The starting design was a 71-residue helical minibinder set against a PfkB family carbohydrate kinase from Alphaproteobacteria, of which the sequence below may be a single domain.

Target sequence: MKPKITVVGSFAVGMTIRTPVLPVFGETLLGSDFDMGPGGKGSNQAVAAARLGADAALVARVGSDPLATIAHDLYRAEGVDPAQVVALSDRATGVGFIILNTEGDNFIILDMGANDAMDAAAVDAAADRIAQSDVVMAVLEIPTAAASRAMALGRAAGRPHYPQSGAGASVARRNLRQCRCADAQ

Starting design: MNKKELIELLVELVIELASESPSPSPAIIKYLIEDKTITVPDEVKNGKLDEFIEKNKDKIEKFKKLKKEVD

Backbone model:
């Protein structure tokens, strides 16, 4: 019987473009090699679990825009149970804009979108799935109330539960601003 | 007992695989490294997925073996 895992987490679409330099405000630069695809720490963990042969489910929120179809197509193709990946009518799907330079550095801007709507009620709607799971994981890219509720439900069911500590993305340089998980790379 | 060990190893591998994949997803990194249709400068192709495989080779083999035993 497959290990059963539930990830309470995030989904975002990554949009990547290459340019040798970052623009300043007001500037228009030509980039190259545009690419777009699925991302988000929660989504990545659920997909990784499915690829390792687990019965994986994701609890997440997406928008009702075309970017949400990337999530639905991904979970169908990878065998992630999407029953608790719920489309919202009033929030956009999360996005990450990634600029890559020729030296291997990147710059990332995230708009969490629908991920910010994750809350304890969203997790409670998945309580039956969580109770049936061998393990529950949560990510730091969603509101603390949702992550904490996921851990509480996993604990109440006597299941191993794993809050993801320290996960995130570093931002390349200049940058200055600084999504600083990047730093662990 | 073997199931508990299998689950613990699954979680370790999920964390390692997902943490080797900045935003965007592991699928984009795998595409850039395995698909030769987009040329990425050598200094950008740091082999993060390859390093994951080499670092975790013994864990992956142990996981596959335990999974067969539990099934």
């Amino acid at each position: 019987m497959k290990p059963k895992i539930t990830v309470v987490g995030s989904f975002a679409v990554g949009m990547t473009i290459r340019t040798p330099v970052l623009p300043v405000f007001g500037e228009t630069l030509l980039g190259s090699d545009f690419d777009m695809g699925p991302g988000g720490k929660g989504s990545n963990q659920a997909v990784a679990a499915a690829r390792l042969g687990a019965d994986a489910a994701l609890v997440a929120r997406v928008g009702s825009d075309p970017l949400a179809t990337i999530a639905h197509d991904l979970y169908r193709a990878e065998g992630v149970d999407p029953a608790q990946v719920v489309a919202l009518s009033d929030r956009a799907t999360g996005v990450g804009f990634i600029i890559l330079n020729t030296e291997g550095d990147n710059f990332i801007i995230l708009d969490m979108g629908a991920n910010d709507a994750m809350d304890a009620a969203a997790v409670d709607a998945a309580a039956d799935r969580i109770a049936q799971s061998d393990v529950v994981m949560a990510v730091l890219e969603i509101p603390t109330a949702a992550a904490s509720r996921a851990m509480a439900l996993g604990r109440a069911a006597g299941r191993p539960h794993y809050p993801q500590s320290g996960a995130g993305a570093s931002v390349a340089r200049r940058n200055l601003r600084q999504c600083r998980c990047a730093d662990a790379q | 007992m073997n199931k508990k060990e299998l689950i613990e190893l699954l979680v370790e591998l999920v964390i390692e695989l997902a943490s080797e994949s900045p935003s965007p997803s592991p699928a984009i990194i795998k595409y850039l490294i395995e698909d030769k249709t987009i040329t990425v400068p050598d200094e950008v192709k740091n082999g993060k997925l390859d390093e994951f495989i080499e670092k975790n080779k013994d864990k992956i083999e142990k996981f596959k073996k335990l999974k067969k035993e539990v099934d």

All structures and binding outcomes described here were computed, not measured.

The binder lay against the target mainly through helix 1. At one end, binder K3 formed a salt bridge with target D134, while binder L6, I7, L10 and V11 covered a largely nonpolar patch made of target P3, L52, A54, D134, V135, M137 and Y162. Farther along, binder V14, I15, L17 and A18 rested against target M137 and the target helix bearing N44, Q45, A48 and A49. The binder's terminal D71 made a hydrogen bond to the backbone of target M1. Each mutant was built from the running best, initially this design, and compared with it.

## Mutant 1: P26K

P26K was predicted to be unfavorable for binding. Binder P26, in helix 2, had no stable contact with the target, and the lysine mutant could not be placed with confidence. Proline restricts the backbone and often suits the start of a helix, so its loss may have loosened the local structure.

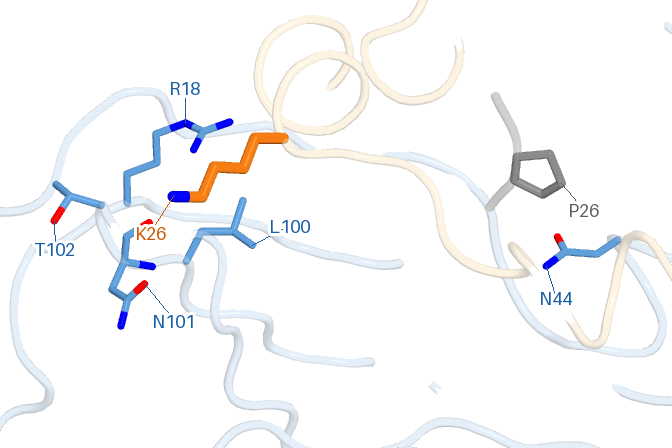
P26K overlaid on the earlier pose, with the old side chain in gray, the new one in orange, and target R18, N44, L100, N101 and T102 in blue. Throughout, dashed lines are the polar contacts of just the one model drawn; the text follows the consensus of the predictions, so the two can differ.

## Mutant 2: S25Q

Versus the running best, S25Q was predicted to bind worse. Binder S25 sat in the loop just before helix 2 and made no lasting target contact. With the longer glutamine there, no reliable pose emerged, so the contacts offered no explanation.

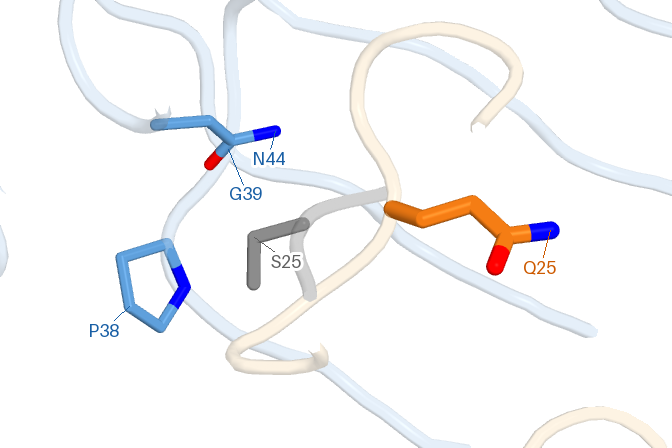
S25Q, shown with target P38, G39 and N44.

## Mutant 3: P22L

The takeaway for P22L was that predicted binding deteriorated. Binder P22 lay in the same loop without steadily engaging the target, and the mutant's position on the target was uncertain. Leucine may have made the link between helices 1 and 2 more flexible.

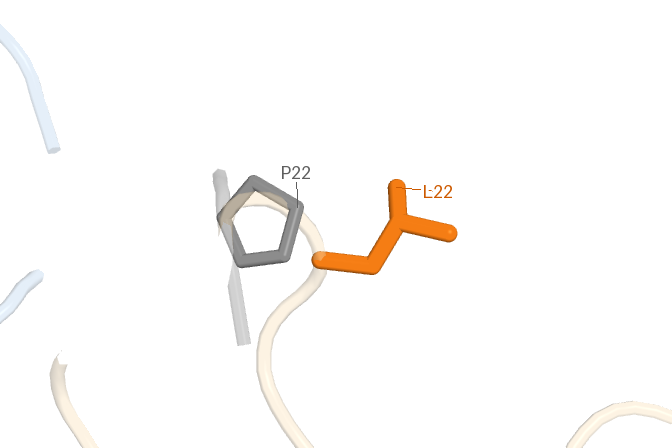
P22L, with no target residue near enough to draw.

## Mutant 4: V70L

V70L was roughly neutral for predicted binding. Binder V70, in helix 4, only grazed target M1, and leucine did the same, although the pose moved. A slightly larger nonpolar side chain seemed to add nothing at this edge of the interface, and it was not kept.

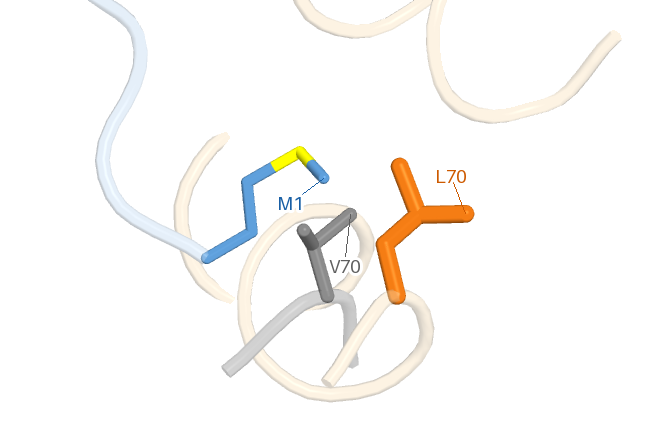
V70L beside target M1.

## Mutant 5: K4E, P22L, K36G

Compared with the running best, the combination of K4E, P22L and K36G was expected to bind worse. Binder K4 in helix 1 and loop residues P22 and K36 all lacked stable target contacts, and the mutant had no dependable pose. P22L had already been unfavorable alone, but the effects of the charge reversal and the flexible glycine could not be separated from it.

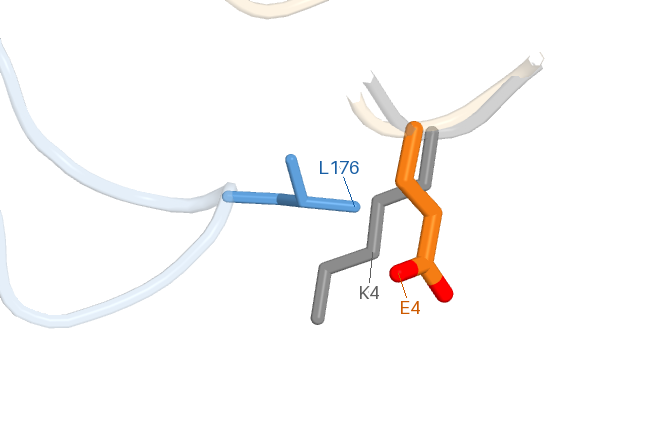
K4E, shown with target L176.

## Mutant 6: I28W

With I28W, computed binding deteriorated. Binder I28, in helix 2, had no consistent partner on the target, and the tryptophan mutant could not be positioned reliably. The large indole ring may have been hard to accommodate, though no contact established that.

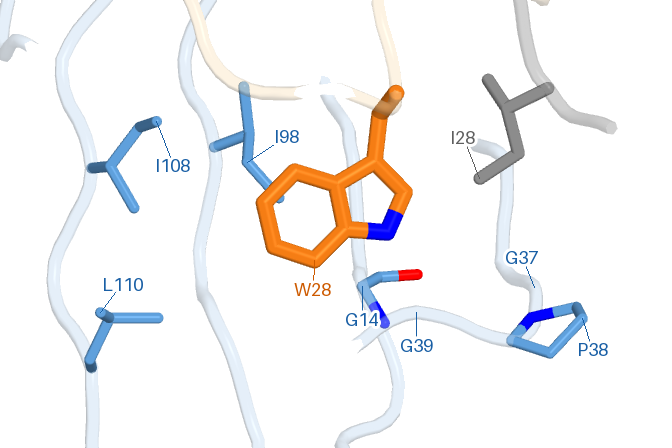
I28W overlaid on the earlier pose, with target G14, G37, P38, G39, I98, I108 and L110.

## Mutant 7: F63K

F63K was modelled as unfavorable for binding. Binder F63, in helix 4, just brushed target L52, and lysine left the arrangement of the complex in doubt. Since that contact was so light, one plausible reading was that replacing an aromatic ring with a charge disturbed the binder's own packing.

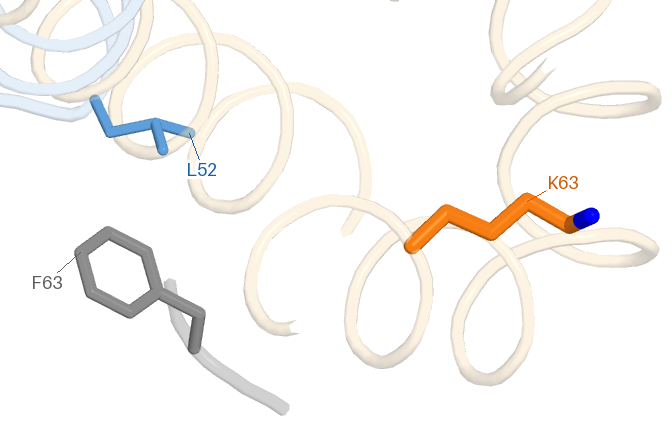
F63K overlaid on the earlier pose, with target L52.

## Mutant 8: A27G

Against the running best, A27G was predicted to bind worse. Binder A27 had no persistent target contact, and the mutant yielded no trustworthy pose. Glycine favors helices much less than alanine does, so it may have weakened the beginning of helix 2.

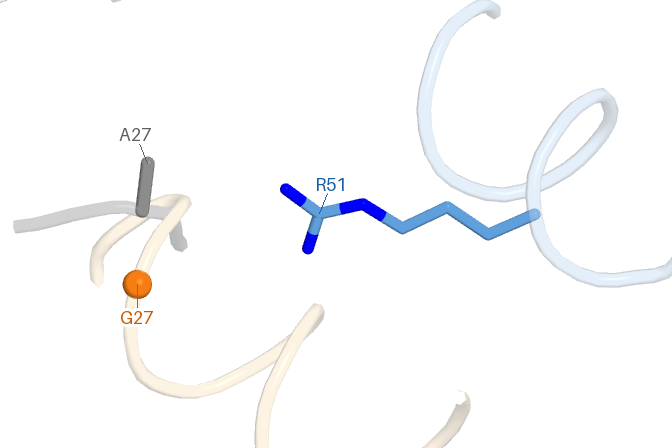
A27G overlaid on the earlier pose, with target R51.

## Mutant 9: P26E

The upshot of P26E was that predicted binding declined. Binder P26 had no steady contact to lose, yet the complex again became uncertain. Both a positive and a negative replacement had now fared worse, which suggested that losing proline mattered more than the sign of the charge. The starting design remained the running best.

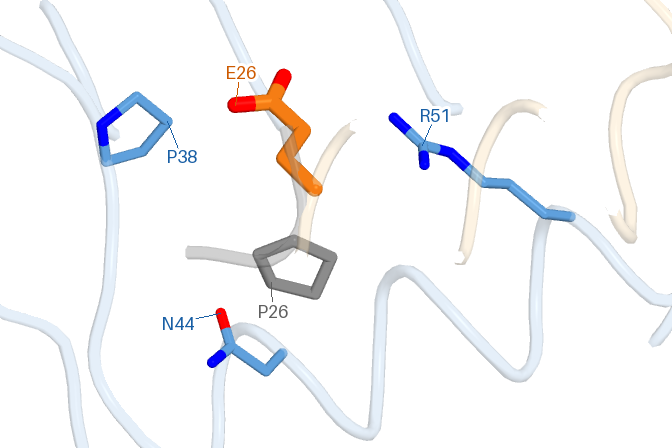
P26E overlaid on the earlier pose, with target P38, N44 and R51.

## Mutant 10: L17F, S21K, V40A

Together, L17F, S21K and V40A were predicted to be favorable for binding. In helix 1, binder L17 had rested on target A48, whereas F17 lay against target L52 in a shifted pose. Binder loop positions 21 and 40 made no stable target contact before or after.

An aromatic ring suits a nonpolar leucine surface, which made F17 a plausible contributor, but this mutant did not isolate it. All three substitutions were carried forward in the new running best.

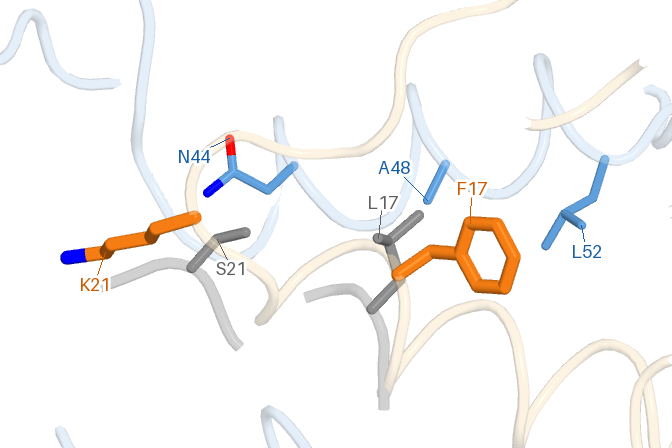
L17F and S21K, shown with target N44, A48 and L52.

## Mutant 11: I29Q

Versus the new running best, I29Q was expected to bind worse. Binder I29, in helix 2, had packed against target R51 and L52, but glutamine only skimmed target A48 and R51. The pose shifted, and a backbone hydrogen bond linking binder P24 to target R51 was lost, while binder L13 and F63 gained contact with target L52. The polar amide was probably a poor substitute for nonpolar packing on this helix.

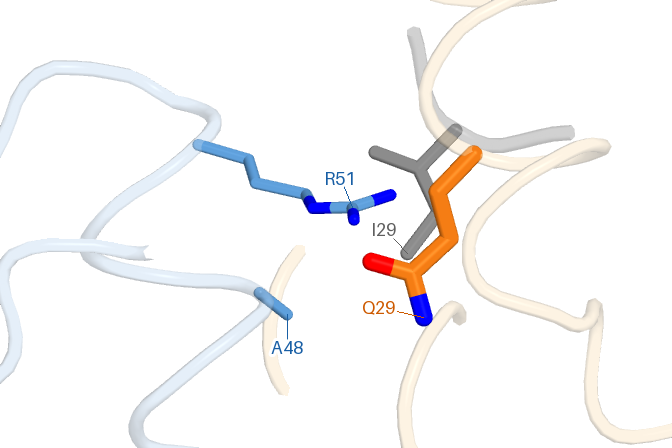
I29Q, with the old binder overlaid on the new pose beside target A48 and R51.

## Mutant 12: L10V, A18L, I29L

For L10V, A18L and I29L together, predicted binding deteriorated sharply. All three sites were in the interface: binder L10 against target P3 and L52, binder A18 against target N44 and Q45, and binder I29 against target R51 and L52. The mutant could not be placed with any certainty. Valine may have been too short at 10, or leucine too bulky at 18 or poorly shaped at 29, but none was tested alone.

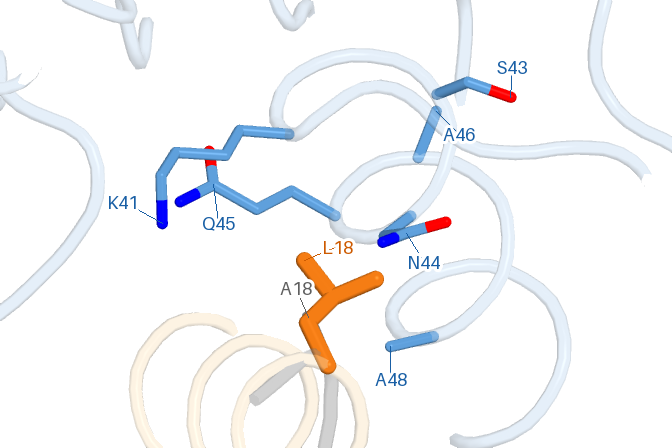
A18L overlaid on the earlier pose, with target K41, S43, N44, Q45, A46 and A48.

## Mutant 13: I29Y

I29Y was strongly favorable for predicted binding. Binder Y29 retained isoleucine's contacts with target R51 and L52 and also reached target A48. As the pose adjusted, binder L6 regained its contact with target P3, and the backbone hydrogen bond between binder P24 and target R51 disappeared.

A tyrosine ring offers a broad face to alanine, leucine and the hydrocarbon stem of arginine. Fuller coverage of that surface would explain why tyrosine outperformed isoleucine while glutamine fell short. I29Y was carried forward into the running best.

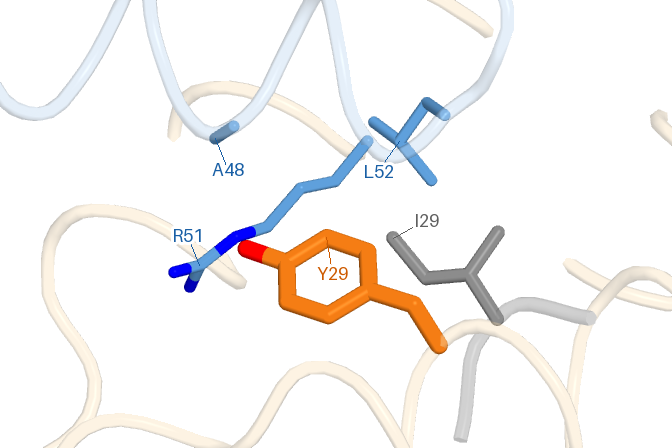
I29Y, shown with target A48, R51 and L52.

## Mutant 14: K3R, K4E, F17L

Relative to the running best, the mutant with K3R, K4E and F17L, all in helix 1, was predicted to bind far worse. Binder R3 kept the salt bridge to target D134 and added a hydrogen bond to the backbone of target K2, but lost lysine's packing against target M1 and Y162. Binder E4 gave up a faint contact with target Q164, and binder L17 still met target L52, now with a smaller side chain.

In the shifted pose, binder I7 left target V135, and binder L10 traded target A54 for I5. Helix 1 may have been seated less well, though no single substitution could be blamed.

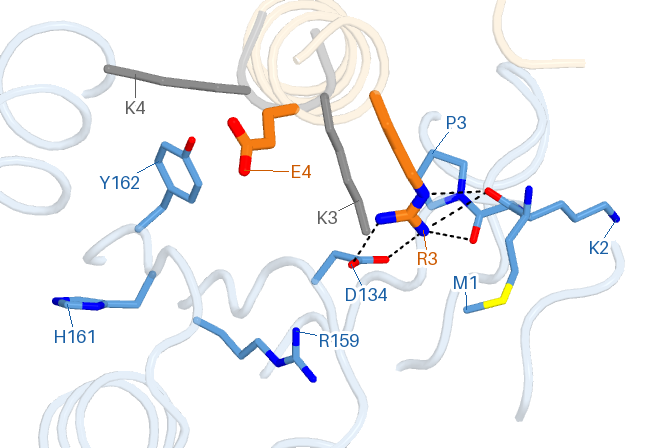
K3R and K4E, shown with target M1, K2, P3, D134, R159, H161 and Y162.

## Mutant 15: P22L

When P22L was tried on the current running best, modelled binding deteriorated. Neither proline nor leucine at this binder loop position held a target contact. The pose moved and restored the backbone hydrogen bond between binder P24 and target R51, so that bond was evidently not enough to make a better design. As before, an indirect effect on loop shape was a possible cause.

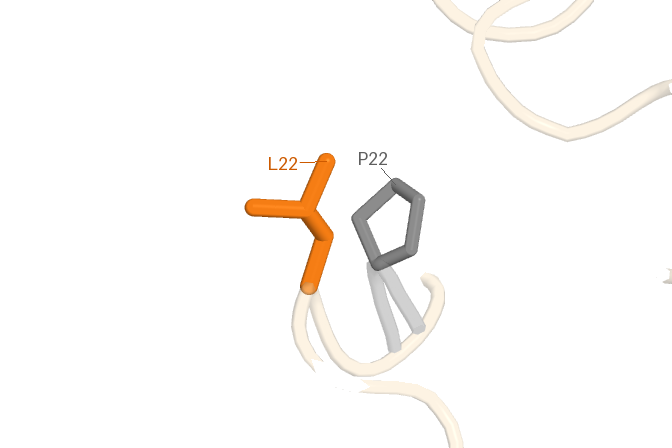
P22L, with no target residue within drawing range.

## Mutant 16: L10M, E12D, S25Q

The set of L10M, E12D and S25Q was predicted to be strongly unfavorable for binding, even though each site gained a contact. In helix 1, binder M10 kept target P3, L52 and A54 and added target I5, and binder D12 formed a salt bridge with target R177 where glutamate had no steady partner. Binder loop residue Q25 lightly touched target N44, which serine had not.

The pose shifted, however. Binder F17 picked up target A48, but binder I7 lost target V135, and binder V11 and I15 both lost target M137. That lost nonpolar packing may have outweighed the gains. S25Q had also been unfavorable alone in the starting design, but its share here was unknown. The mutant was not kept.

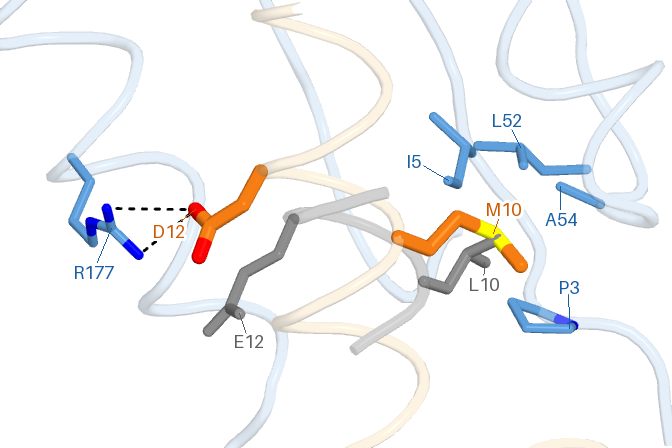
L10M and E12D, shown with target P3, I5, L52, A54 and R177.

## The final design

The overall best was mutant 13, which carried L17F, S21K, I29Y and V40A. It was predicted to bind far better than the starting design, and its interface was modelled with confidence.

Final design: MNKKELIELLVELVIEFASEKPSPSPAIYKYLIEDKTITAPDEVKNGKLDEFIEKNKDKIEKFKKLKKEVD

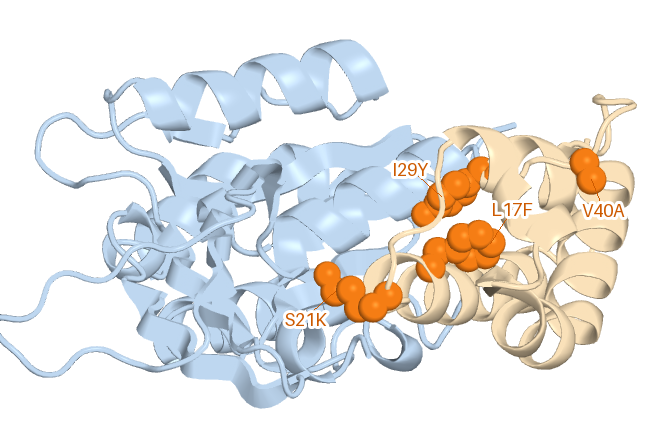
The whole final complex, with the target in pale blue, the binder in pale orange, and side chains that differ from the start as orange spheres.

## What the target wants from a binder

The predictions favored a continuous nonpolar face on helix 1. Binder L6, I7 and L10 gathered around target P3, binder I7, V11 and I15 covered the strand residues V135 and M137 of the target, and binder V14 bridged target M137 and the neighboring target helix. At one end, binder K3 combined packing with a salt bridge to target D134. At the other, the small binder A18 fitted against target N44 and Q45. Most of these preferences were inferred from contacts, without single substitutions to test them.

Around target A48, R51 and L52, the predictions favored aromatic coverage. The clearest evidence was for tyrosine at binder position 29, while phenylalanine at 17 was supported only in combination. Binder P26 against target R51 and binder I33 against target L52 completed that patch.

The predictions argued for keeping binder P22, S25, P26, A27, I28 and F63, where every replacement tried fared worse despite little or no initial target contact. They also argued against glutamine at binder position 29, and against combinations that drew helix 1 off target V135 or M137, even when these offered a new hydrogen bond or salt bridge.